A nanobody against the ClpS adapter protein

The starting design was a nanobody that lay across a helix and neighboring loops and strands of ClpS, the ATP-dependent Clp protease adapter protein of Gammaproteobacteria. All structures and effects on binding described here came from computation, not experiment.

Target sequence: MNDEIVIIKASHDDTLVTPKTADPIVQEPPRYRVVLLNDDYTPMDFVVEVLQKFFGKSQHDAVRIMLEVHHQGRGVAGIFTPDIAETKAAMVNDYSRANGHPLTAVTERDD

Starting nanobody: DVQLQASGGGSVQAGGSLRLSCVASQNILRFYQMGWYRQVPGSQRERVALIVRDKTFYAGSVEGRFTISRDNAKNSIYLQMNNLKPEDSAVYYCRAIRSREYWGQGTQVTVSS

Folding the sequences together gives this model.
Amino acid sequence: MNDEIVIIKASHDDTLVTPKTADPIVQEPPRYRVVLLNDDYTPMDFVVEVLQKFFGKSQHDAVRIMLEVHHQGRGVAGIFTPDIAETKAAMVNDYSRANGHPLTAVTERDD
Amino acid sequence: DVQLQASGGGSVQAGGSLRLSCVASQNILRFYQMGWYRQVPGSQRERVALIVRDKTFYAGSVEGRFTISRDNAKNSIYLQMNNLKPEDSAVYYCRAIRSREYWGQGTQVTVSS
């Protein structure tokens, strides 16, 4: 699902909502951000590594997000469905602990 | 869900010592980053000490005086606080975090001049 209720724009018209949604209690799952939090102890290079390894960021994007974490206290690493976001946060936290760093990832609803 | 119970606070004269304890409801401390935080009324909660696997990290204001430790068999972490100063007076909270965070209810530490 993911977002295809796209209003497709503009000229359109056409809101292609099908009235036959088969189950009214089924809704698109909410999205969650995985957010990295600054801790003043984790090396900057490690944060870049984590962003590349677990979130597929290019080196340039990973450095930019790392600088946001450093300067703003937090940075968004990615946006996912709830189960995937939780798994990503746990993977980051487990990897950080295995390497002895207090880097923490948390999930937040992406409203 | 993890429940954390903090204890060991109390009143002490400056220069004294206290040991805080935090017991988790589940035997999973080794999977979580654990830590101690403190808060005085009207201020933000501040990080005091963290423990991650075998490594510890401290706020500069407490380094050399406070020691965080973990006992996985007792599912507990501790904060040994030595050479206490009046500015160490606060409510101390333990925290466990992996994909979500959990907090203890806090224990009051009061240090008199």

Numbering is sequential along each chain, not by an antibody convention. The binder's CDR2 covered the target's Tyr41 and Pro102, while CDR1 and CDR3 reached the helix bearing Asn93 and Arg97. Framework Arg47 formed a salt bridge with the target's Asp40. Each variant was built on and compared with the best design so far, the incumbent.

In K55T/I97G/S99R, the binder's Lys55 had packed on the target's Gly100, Ile97 had touched target Thr104 and Arg97, and Ser99 had grazed the helix. The variant was inferior by the score and had no reliable pose. Glycine may have loosened CDR3, or arginine crowded it.

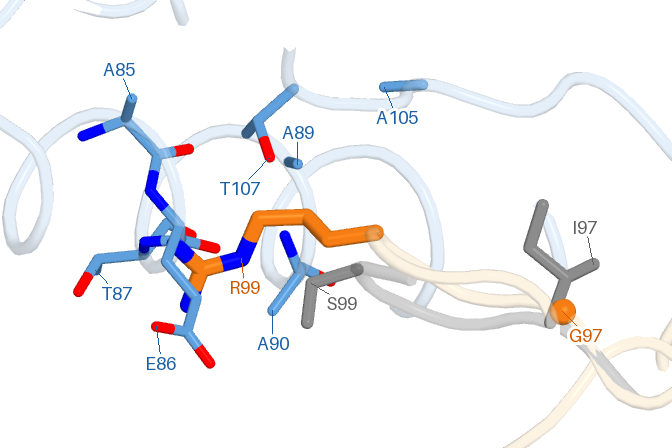
S99R and I97G, overlaid on the earlier pose near target Glu86, Ala90 and Thr107, with old side chains gray, new ones orange and target residues blue. Throughout, dashed lines are the polar contacts of just the one model drawn; some don't hold up in repeat predictions, and the text doesn't count them.

F31W/Q33W replaced Phe31, whose backbone bonded to the target's Arg97, and Gln33, which hydrogen-bonded to target Pro102 and Thr104. The predicted effect was negative, and the placement uncertain. Tryptophan probably could not reproduce glutamine's two bonds.

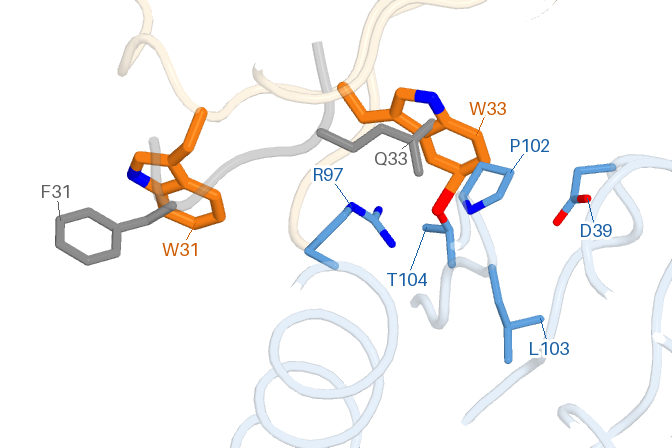
F31W and Q33W near target Arg97, Pro102 and Thr104.

R53E/I97V/S99N changed Arg53, which lay against the target's Arg97 and Ala98, along with Ile97 on target Thr104 and the lightly engaged Ser99. It was predicted to strengthen binding greatly and became the incumbent. The pose shifted: Asn99 paired backbone to backbone with target Thr107, Val97 kept Thr104, and the binder's Tyr32 and Glu101 reached target Asn93 and Leu37. Glu53 still touched Arg97, so relief of charge repulsion may have helped, though no mutation was isolated.

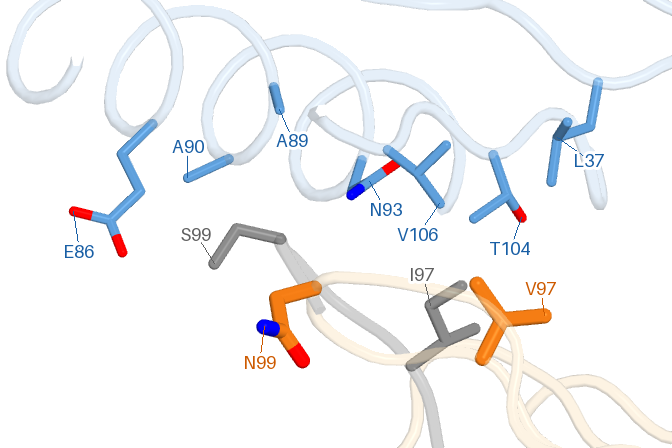
S99N and I97V near target Asn93, Thr104 and Val106.

V52T/E53R/N99S altered Val52, which rested on target Arg97 and Pro102, and reverted Glu53 and Asn99, the partners of target Arg97 and Thr107. This was expected to reduce affinity. Ser99 kept the backbone pairing, but Arg53 found no stable partner, Thr52 left Pro102, and Tyr32 lost the helix. Renewed repulsion was one possible cause.

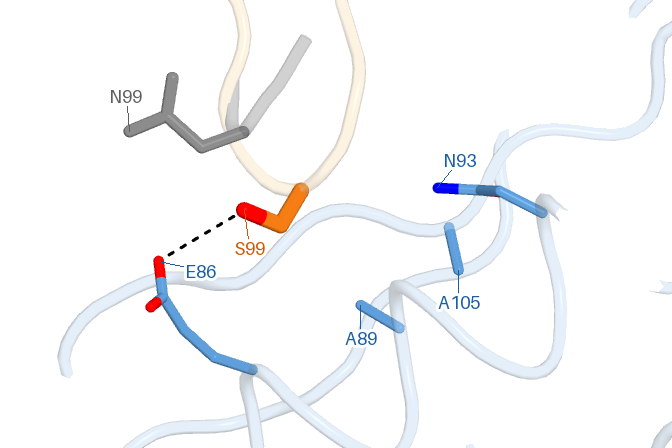
N99S near target Glu86, Ala89 and Asn93.

Before Q33F/K55L/R100I, Gln33 bonded to target Pro102 and Thr104, Lys55 bonded to the backbone of target Gly100, and the binder's Arg100 brushed target Val106. The variant was far inferior by the score, with no dependable pose. Losing side-chain hydrogen bonds plausibly contributed.

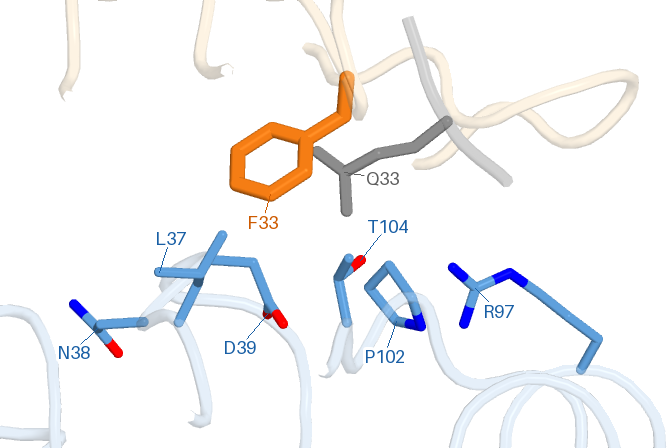
Q33F near target Asp39, Pro102 and Thr104.

E53A/K55N/N99S changed the residues meeting the target's Arg97, Gly100 and Thr107, respectively. The predicted effect was strongly negative. No trustworthy pose emerged, leaving the cause unclear.

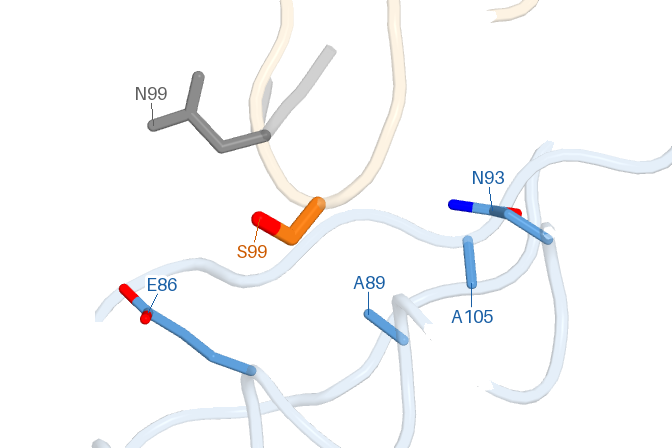
N99S beside target Glu86, Asn93 and Ala105.

In Y58F/N99S, both original residues bonded through their backbones, Tyr58 to target Tyr41 and Asn99 to target Thr107. The pair was predicted to weaken binding. Phe58 kept its bond, but Ser99 traded Thr107 for target Glu86 and Ala90, and Tyr32 lost its helix contacts. Serine may have seated CDR3 less well, although it was never restored alone.

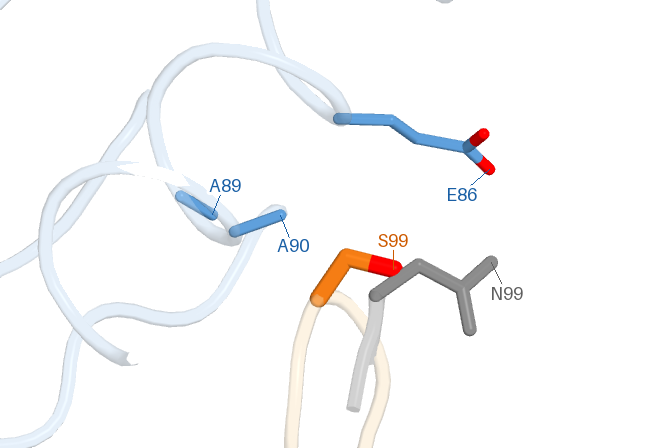
N99S near target Glu86, Ala89 and Ala90, with the old binder overlaid on the new pose.

K55F/Y58G replaced Lys55, bonded to target Gly100, and Tyr58, bonded to target Tyr41. Affinity was expected to fall sharply, and the binder could not be placed with confidence. Glycine might have made the backbone beside Tyr41 too flexible.

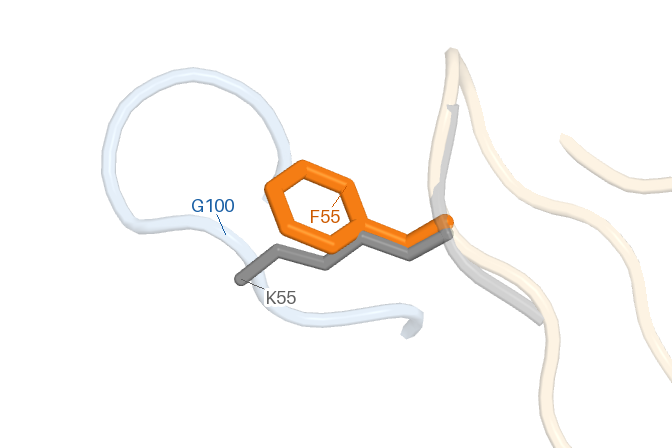
K55F near target Gly100, overlaid on the earlier pose.

V52T/V97I changed Val52, on target Arg97 and Pro102, and Val97, on target Thr104. Far superior by the score, it took over as incumbent. Thr52 and Ile97 kept those partners, while Glu53 lost touch with Arg97. The contacts did not explain so large a gain, though isoleucine may have filled its space better. V52T had also appeared in an inferior variant, so a combination could not be read as a verdict on each member.

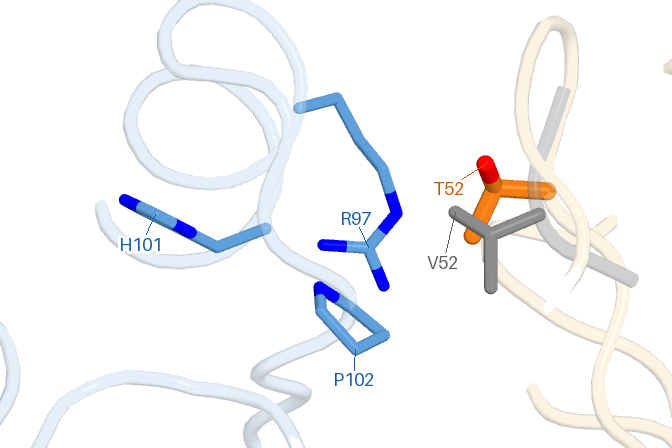
V52T near target Arg97, His101 and Pro102.

K55N/E101I replaced Lys55, by then packed on target Gly100, and Glu101, which lay on target Leu37. It was expected to enhance affinity, and both mutations were carried forward. Asn55 hardly reached Gly100, while Ile101 stayed on Leu37. A hydrocarbon side chain likely suited that leucine better than a carboxylate, which is costly to strip of water.

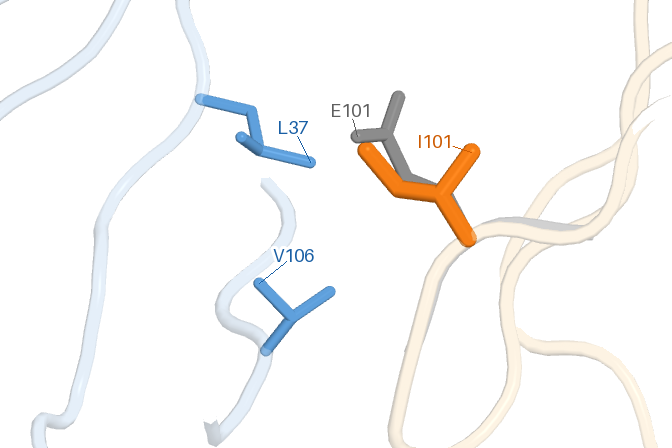
E101I near target Leu37 and Val106.

F57V/N99Y changed Phe57, which spanned target Tyr41 and Pro102, and Asn99, paired with target Thr107. The predicted effect was heavily negative. Tyr99 kept the pairing and reached target Glu86, but Val57 lost Pro102, and the binder's Leu50, Tyr58 and Ala59 all lost Tyr41. The large ring had probably helped organize this patch.

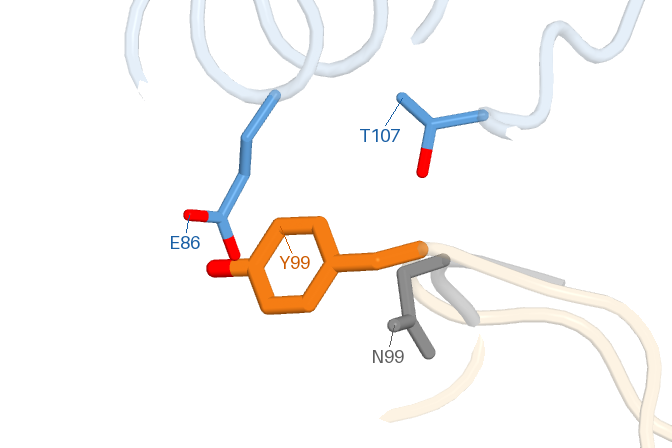
N99Y near target Glu86 and Thr107.

In N55T/Y58W, Asn55 had only skimmed target Gly100, and Tyr58 had bonded through its backbone to target Tyr41. The variant was predicted to weaken binding considerably. Trp58 retained the bond and Thr55 had no lasting contact, changes too small to explain the loss.

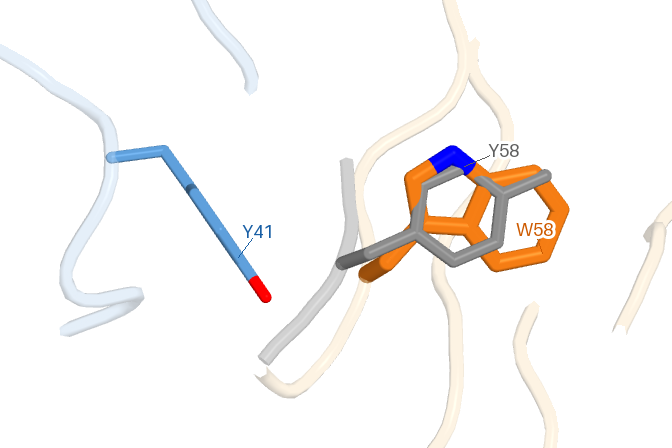
Y58W beside target Tyr41.

L50I/I101S altered two hydrophobic contacts, Leu50 on target Tyr41 and Ile101 on target Leu37. It was much inferior by the score and lacked a credible pose. Serine presumably offered Leu37 too little nonpolar surface, though isoleucine's different branching at 50 could also have mattered.

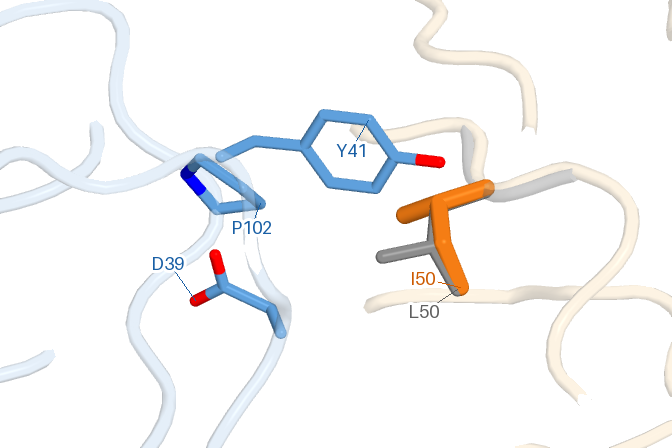
L50I near target Asp39, Tyr41 and Pro102, overlaid on the earlier pose.

F57M/R100N replaced Phe57, on target Tyr41 and Pro102, and the binder's Arg100, at the fringe of target Val106 and Thr107. A large drop in affinity was expected, with the pose unresolved. Flexible methionine may have been a poor substitute for a flat ring.

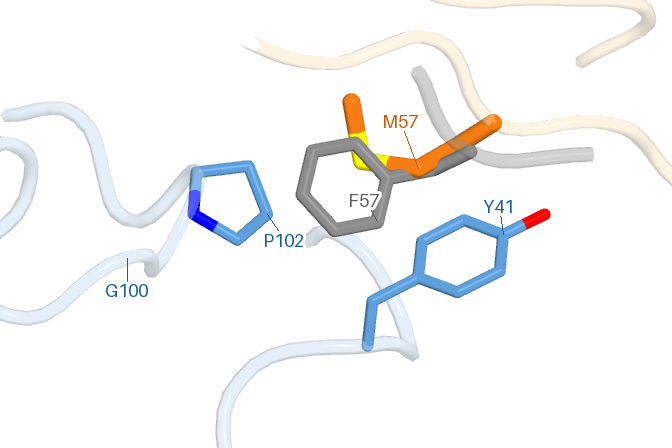
F57M near target Tyr41, Gly100 and Pro102.

F57R/A59F changed the same ring on target Tyr41 and Pro102, together with Ala59, whose backbone bonded to Tyr41. The predicted effect was markedly negative, and no pose was convincing. Charge at 57 or bulk at 59 could have disrupted this patch.

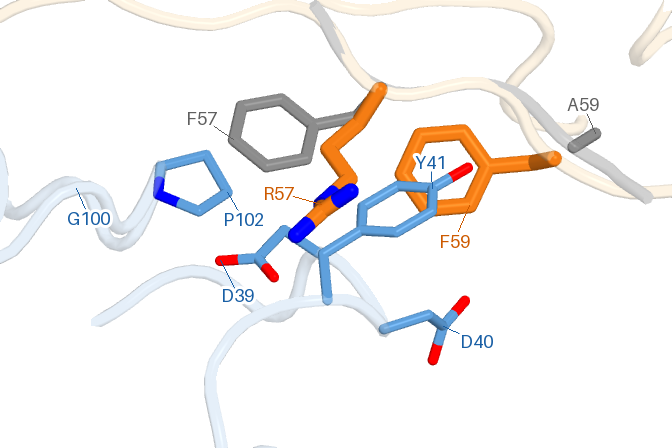
F57R and A59F near target Asp40, Tyr41 and Pro102, overlaid on the earlier pose.

Y32Q/L50I/N99I replaced Tyr32, on target Asn93 and Arg97, Leu50, on target Tyr41, and Asn99, paired with target Thr107. It was predicted to weaken binding substantially. Yet all those contacts survived, and Ile50 added target Pro102. The reason was not evident; keeping the same partners did not guarantee an equally good fit.

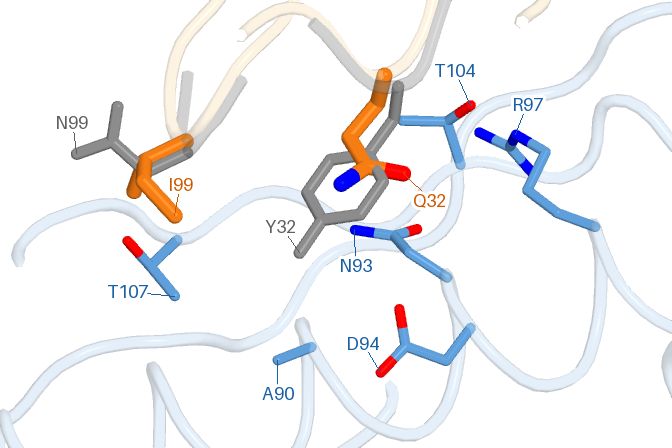
Y32Q and N99I near target Asn93, Arg97 and Thr107.

The best design overall was the incumbent left by K55N/E101I. It differed from the start by V52T/R53E/K55N/S99N/E101I, was far superior by the score, and had a confidently predicted interface.

Final nanobody: DVQLQASGGGSVQAGGSLRLSCVASQNILRFYQMGWYRQVPGSQRERVALITEDNTFYAGSVEGRFTISRDNAKNSIYLQMNNLKPEDSAVYYCRAIRNRIYWGQGTQVTVSS

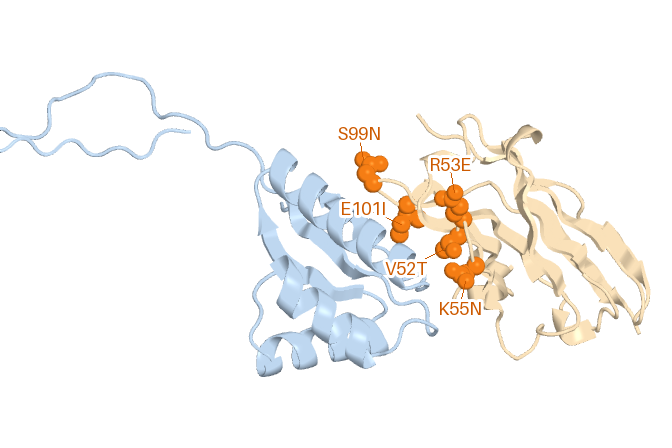
The final complex, with the target pale blue, the binder pale orange and side chains differing from the start as orange spheres.

The predictions favored a binder that covered the target's Tyr41 and Pro102 with an aromatic Phe57, supported by Leu50, a small Thr52 and backbone bonds from Tyr58 and Ala59. Polar contacts came from binder Gln33 to target Pro102 and Thr104, and from Arg47, never varied, to target Asp40, while Tyr32 lay on the helix. In CDR3, they favored hydrophobic Ile97 and Ile101 against target Thr104 and Leu37, and Asn99 pairing its backbone with target Thr107.

They also favored glutamate over arginine at binder position 53, near the target's Arg97, and disfavored variants that put large rings at 33, removed the ring at 57, or introduced glycine at 58 or 97. Because mutations always came in groups, each preference remained an inference.